# Fitting a helical minibinder to a LysM domain protein

This site on a LysM domain protein from Bacillota posed a mixed chemical problem: covering exposed hydrophobic side chains while accommodating the charged and polar groups around them.

Target sequence: MTNLRFKEYVFRHNPARLKVSRCQKVSRSCCYGVGEHLQLLGNGLTVVEGEGELFGVDALEQFCALQKLAGQGAGLLSGAGLEPMQAVLEEVEMVGVGGQELVEYRVRFVEERKAKGWS

Starting binder: HNNSSEESAELQKEMKELIKQFLKFQKKRRKRRRSGGDDDGDEEEYYKEKQKMLKKMEKLIKKMRKAAQ

Predicted structure:
């Protein structure tokens, strides 16, 4: 499994939790015989949420570097078993610190999809 | 006249206080967003202040590394 990467930032340890969610639009249609039949009408955006720790003498530097990427434009999110996607790092939070070389964090990535074939 | 050992201890104390302020700062923003509505002007000021604190952290990290050499 490759390490999680966003733009030039590489997580030295993958997040302890990585949750991939999709917000999909669903319509209902009546099916003969069974009732409702769900149909996907379009692609929802992928949201990737991670929780973990940064370790080492430079843990705070790792956090600051990650935080600098928040609120800037989209970039390539890949690794950690994810299909590569263009995403915005929407939010980075410091959850806490433990000892001198540990920073606990949360991240939230949201897919940025340029309208291709949908314009 | 401080030596590098005493300077390093003071820098660690400053970093600890700055981290405490940063955690408190993040917690305040979470409380203000409870209604679900957003004030975009407040969000930009929040982000700007957050970046200011992060720059202070980076500067302090650099000082701590120099003191350890």
């Amino acid at each position: 499994m490759t390490n999680l990467r966003f733009k030039e930032y590489v997580f030295r340890h993958n997040p302890a939790r990585l949750k991939v969610s999709r917000c999909q639009k669903v319509s209902r249609s009546c099916c003969y015989g069974v009732g409702e039949h769900l149909q996907l009408l379009g692609n929802g955006l992928t949201v990737v949420e991670g929780e973990g720790e940064l370790f080492g003498v430079d843990a705070l530097e790792q956090f600051c570097a990650l935080q600098k990427l928040a609120g800037q434009g989209a970039g390539l999110l890949s690794g950690a078993g994810l299909e590569p996607m263009q995403a915005v790092l929407e939010e980075v939070e410091m959850v806490g610190v433990g000892g001198q070389e540990l920073v606990e964090y949360r991240v939230r990535f949201v897919e940025e999809r340029k309208a291709k074939g949908w314009s | 006249h401080n030596n590098s050992s005493e300077e390093s201890a003071e820098l660690q104390k400053e970093m600890k206080e700055l981290i405490k302020q940063f955690l408190k700062f993040q917690k305040k923003r979470r409380k203000r967003r409870r209604s679900g509505g957003d004030d975009d002007g407040d969000e930009e000021e929040y982000y700007k202040e957050k970046q200011k604190m992060l720059k202070k952290m980076e500067k302090l990290i650099k000082k701590m590394r120099k003191a350890a050499q």

The binder's first helix laid Met15, Ile19, Phe22 and Leu23 across a patch including target Leu60, Phe63, Met94 and Val97. Its second helix followed a target helix, forming salt bridges with target Glu61 and Lys68.

All structures and outcomes here were computed, not measured. Each variant was built from, and compared with, the best design so far.

## Y47F, E58G and R65Y

Together, Y47F, E58G and R65Y were predicted to weaken binding greatly. Binder Glu58 and Arg65 had paired with target Lys68 and Glu61, and neither replacement carried a charge. Glycine also tends to destabilize helices. Either could have mattered, but the variant could not be placed reliably.

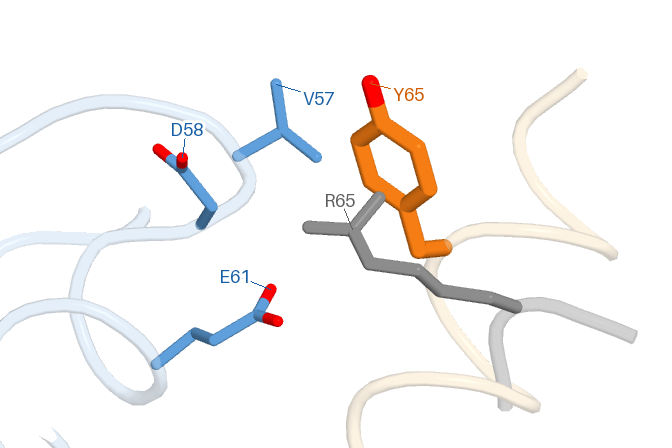
R65Y near target Asp58 and Glu61, with the old side chain gray, the new one orange and target residues blue. These views use one predicted model apiece and draw its polar contacts as dashes; the text counts only contacts that most of the models share.

## M57Q and I61L

Introduced into the starting design, M57Q and I61L produced a large loss in predicted binding. Binder Met57 had rested on target Cys64, and binder Ile61 on target Leu60 and Glu61. Polar glutamine may have suited this surface poorly, though no dependable pose emerged to show it.

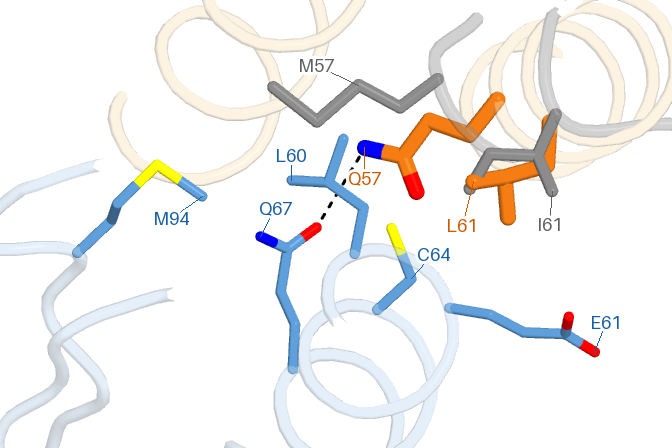
I61L and M57Q near target Leu60, Glu61 and Cys64.

## Y47F, K50M and L54V

Y47F, K50M and L54V left predicted affinity higher and were carried forward. Without tyrosine's hydroxyl, binder Phe47 settled against target Ala70 and Gly71, previously only grazed. Binder Val54 kept target Gln67 while trading target Phe63 for Cys64 and Lys68. Binder Met50 gave up lysine's hydrogen bonds to target Gln67 and the Val92 backbone, so better nonpolar packing perhaps outweighed them.

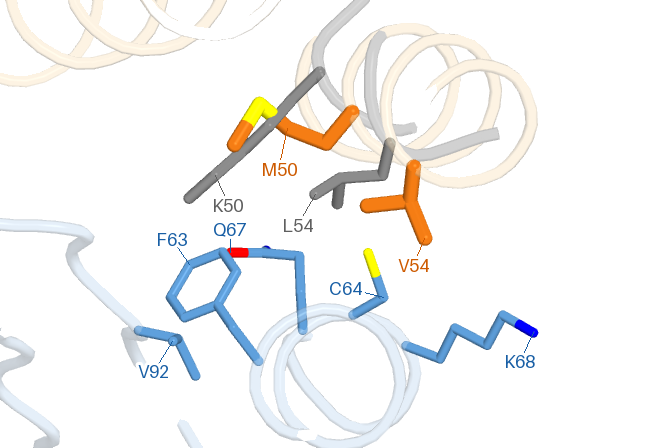
L54V and K50M near target Phe63, Cys64, Gln67, Lys68 and Val92.

## F47W, E58M and R65E

F47W, E58M and R65E were expected to weaken binding sharply. Binder Trp47 reached additional target residues, Gln67 and Val92, but the other substitutions removed the salt bridges to target Lys68 and Glu61. Extra contact apparently could not compensate, and target Glu61 may have repelled binder Glu65.

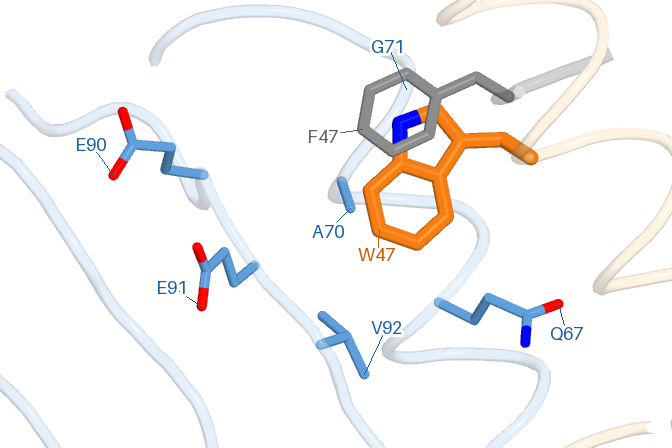
F47W near target Gln67, Ala70, Gly71 and Val92.

## I19E, Q26M and R65Q

In the best design so far, I19E, Q26M and R65Q produced a steep loss in modelled binding. The pose was uncertain, but a charge where binder Ile19 had met hydrophobic target Leu60 and Val97 was plausibly costly. Binder Gln65 also lacked the charge that had complemented target Glu61.

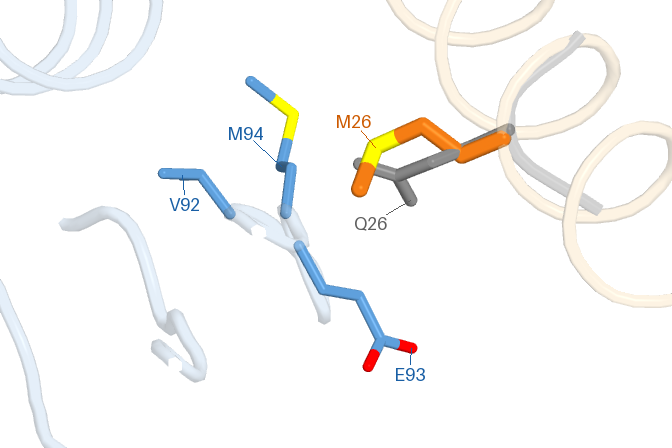
Q26M, overlaid on the earlier design's pose, near target Val92, Glu93 and Met94.

## Q12S, I19V and Q26W

Q12S, I19V and Q26W left computed affinity much lower. Binder Ser12 and Val19 kept their predecessors' contacts. Binder Trp26, however, shifted toward target Glu91 and Val92, exchanging glutamine's hydrogen bond with the target Met94 backbone for one with that of Val92. The bulky ring may have fitted this strand less well.

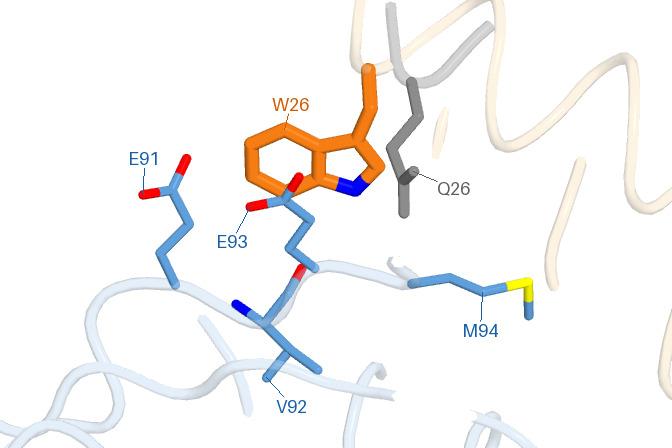
Q26W near target Glu91, Val92, Glu93 and Met94.

## F22A and M50A

The prediction for F22A with M50A was far weaker binding. Binder Phe22 had lain against target Phe63, Gln67 and Met94, none of which alanine held, and binder Gln26 also let go of target Met94. Since binder Ala50 contacted target Gln67, the missing ring seemed the likelier cause.

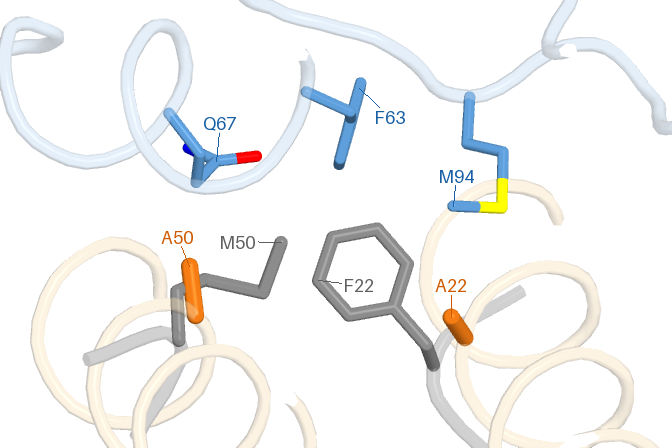
F22A and M50A near target Phe63, Gln67 and Met94.

## F22H, M64Q and R65K

Introducing F22H, M64Q and R65K produced a loss in predicted binding. Binder Lys65 preserved the salt bridge to target Glu61, and binder Gln64, like methionine, only brushed target Gln100. Binder His22 kept target Met94 but lost Phe63 and Gln67, suggesting that a smaller, polar ring covered the patch poorly.

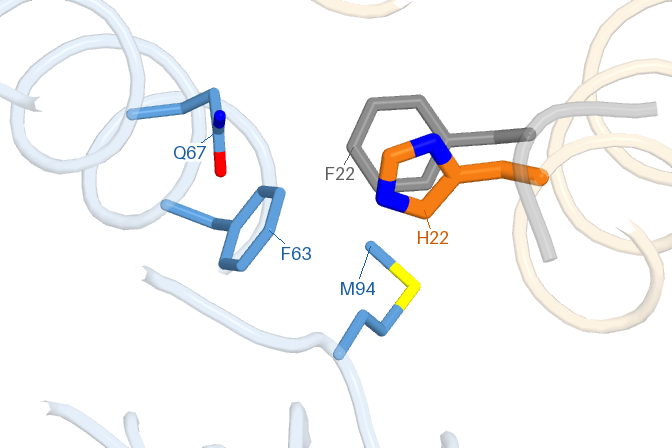
F22H near target Phe63, Gln67 and Met94.

## I19T, I61L and M64A

I19T, I61L and M64A left modelled affinity far lower. Binder Thr19 kept target Val97 but lost Leu60, while binder Ala64 lost a glancing contact with target Gln100. Binder Leu61 retained isoleucine's partners. Reduced hydrophobic coverage may have contributed, but these modest changes did not fully explain the drop.

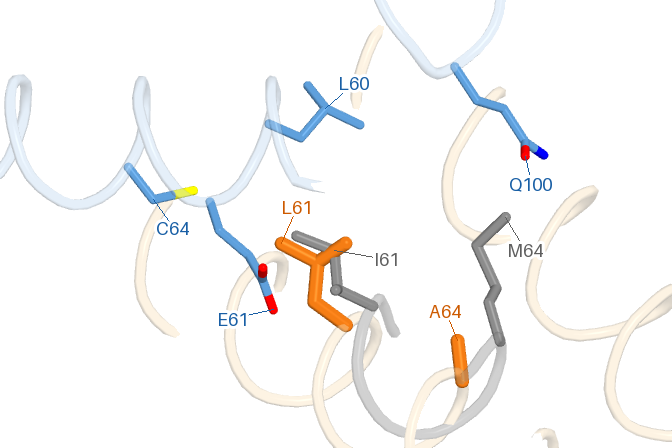
I61L and M64A near target Leu60, Glu61 and Gln100.

## I19W, V54F and R65E

I19W, V54F and R65E were predicted to weaken binding severely, and no trustworthy pose emerged. Large rings may have crowded the places where binder Ile19 had met target Leu60 and Val97, and binder Val54 the target helix. Binder Glu65 also reversed the charge facing target Glu61.

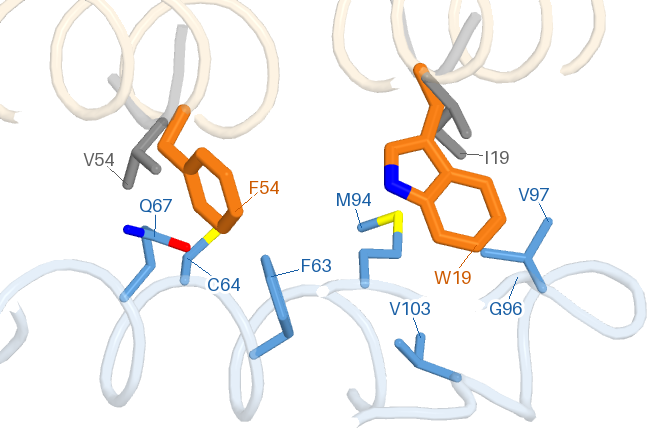
V54F and I19W, overlaid on the earlier design's pose, near target Phe63, Cys64, Gln67, Met94 and Val97.

## I19L and R29D

Added to the best design so far, I19L and R29D reduced computed binding. Binder Leu19 kept target Val97 but swapped Leu60 for Met94, and binder Phe22 lost target Gln67. Binder Arg29 had skimmed target Glu90 and Glu91, whereas aspartate made no lasting contact. Altered shape or charge repulsion could have been responsible.

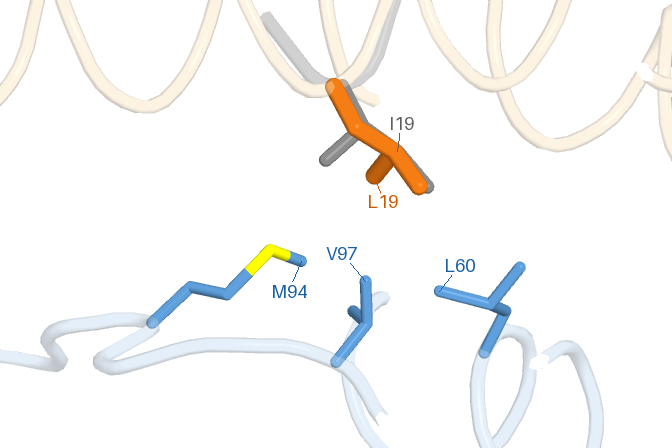
I19L near target Leu60, Met94 and Val97.

## S5A and M64Q

S5A and M64Q left predicted affinity higher, and both were kept. Binder Gln64 hydrogen-bonded to target Gln100, a plausible benefit that had not appeared alongside F22H and R65K. Binder Met15 also gained target Gln100, although binder Ile19 lost target Leu60. Binder Ala5, like serine, stayed off the interface but may have steadied its helix.

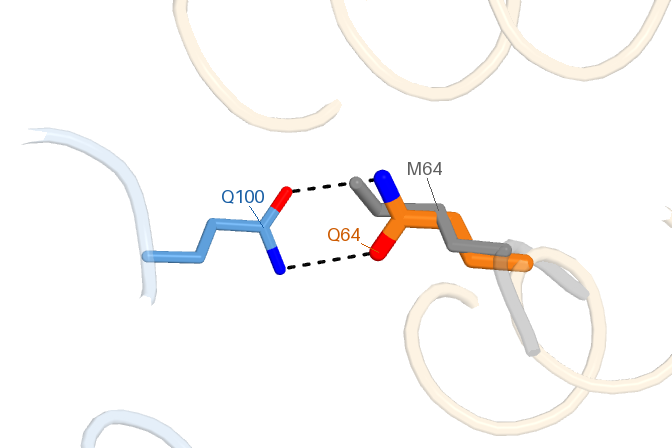
M64Q near target Gln100.

## F22M, Q26E and R30H

F22M, Q26E and R30H were expected to weaken binding greatly. Binder Met22 lost target Gln67, and binder His30 lost arginine's salt bridge to target Glu93. Binder Glu26 kept its hydrogen bond to the target Met94 backbone but no longer packed there, and its charge was probably unwelcome beside target Glu93.

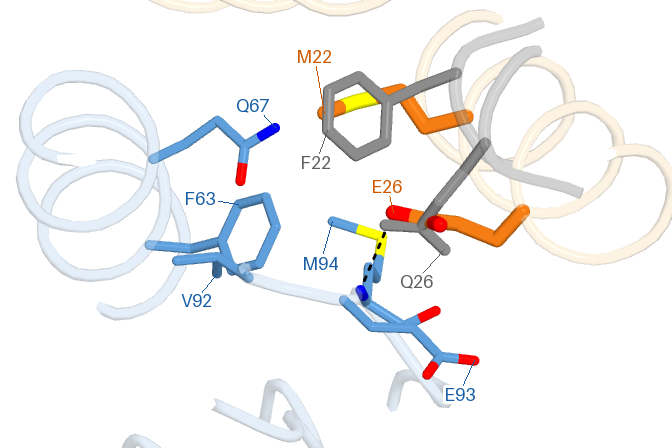
Q26E and F22M near target Phe63, Gln67, Glu93 and Met94.

## R30K, Q51N and K55D

Introduced together, R30K, Q51N and K55D produced a gain in predicted binding and were retained. Binder Asp55 formed a salt bridge with target Lys68, where lysine had made no stable contact. Binder Lys30 kept the bridge to target Glu93 and added packing, though still near positive target Arg106. These gains presumably outweighed binder Asn51 losing glutamine's packing and backbone hydrogen bond at target Lys68.

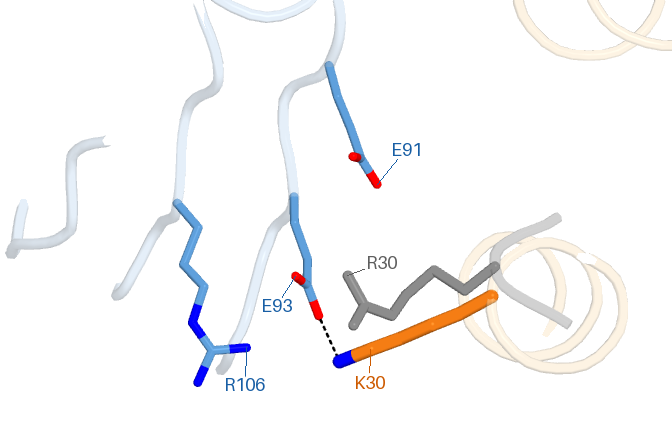
R30K near target Glu91, Glu93 and Arg106.

## E6K, L23M and E44K

E6K, L23M and E44K left computed affinity about where it was and were not adopted. Binder positions 6 and 44 had no persistent target contact with either charge. Binder Met23 kept target Met94 and added Val95, without evident net benefit.

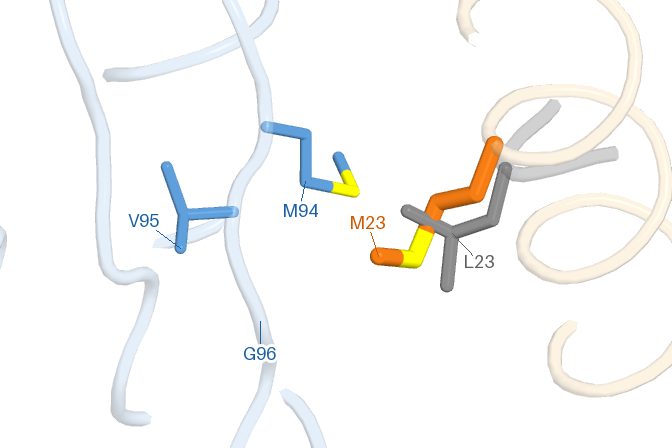
L23M near target Met94, Val95 and Gly96.

## I19F and R65Q

I19F and R65Q were predicted to weaken binding. Binder Phe19 reached target Leu60 and Met94 in addition to Val97, but binder Gln65 lost the salt bridge to target Glu61. That charge pair may have been worth more than the added packing.

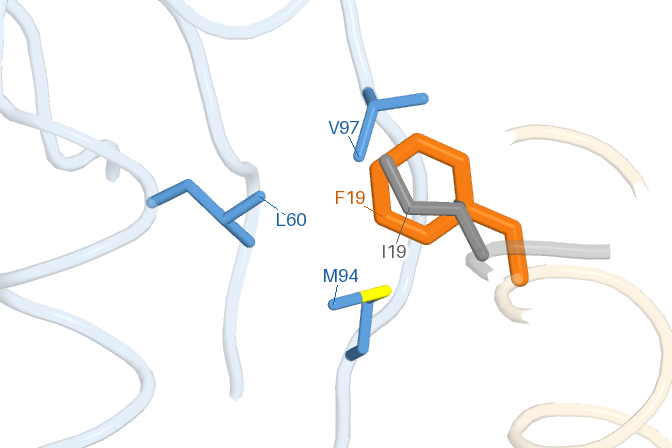
I19F near target Leu60, Met94 and Val97.

## What this target wants from a binder

The best design overall carried S5A, R30K, Y47F, K50M, Q51N, L54V, K55D and M64Q. Its interface was confidently modelled, and its predicted binding far exceeded that of the start.

Final binder: HNNSAEESAELQKEMKELIKQFLKFQKKRKKRRRSGGDDDGDEEEYFKEMNKMVDKMEKLIKKQRKAAQ

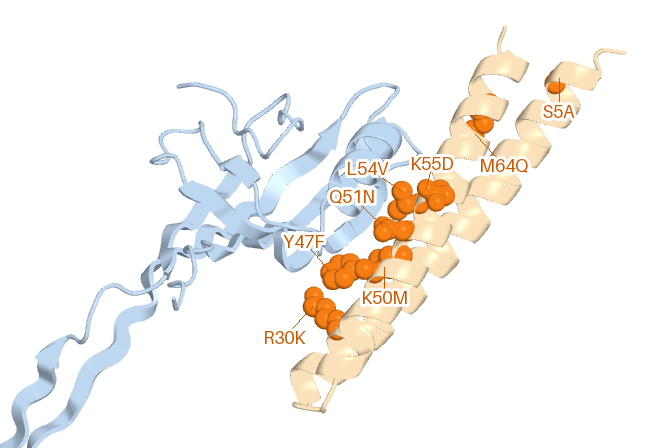
The final complex, with the target pale blue, the binder pale orange and side chains that differ from the start as orange spheres.

Because substitutions came in groups, preferences at single positions remained inferences. On the binder's first helix, the predictions favored Phe22 against target Phe63, Gln67 and Met94, and medium-sized, branched Ile19 against target Val97. They also favored neutral binder Gln26 bonding to the target Met94 backbone, and positive binder Lys30 beside target Glu93.

On the second helix, they favored nonpolar binder Phe47, Met50, Val54, Met57 and Ile61, bordered by polar partners: acids at 55 and 58 for target Lys68, an amide at 64 for target Gln100, and a positive charge at 65 for target Glu61. They disfavored combinations that replaced binder Ile19 or Phe22, put bulk or negative charge at 26, or removed the positive charge at 65.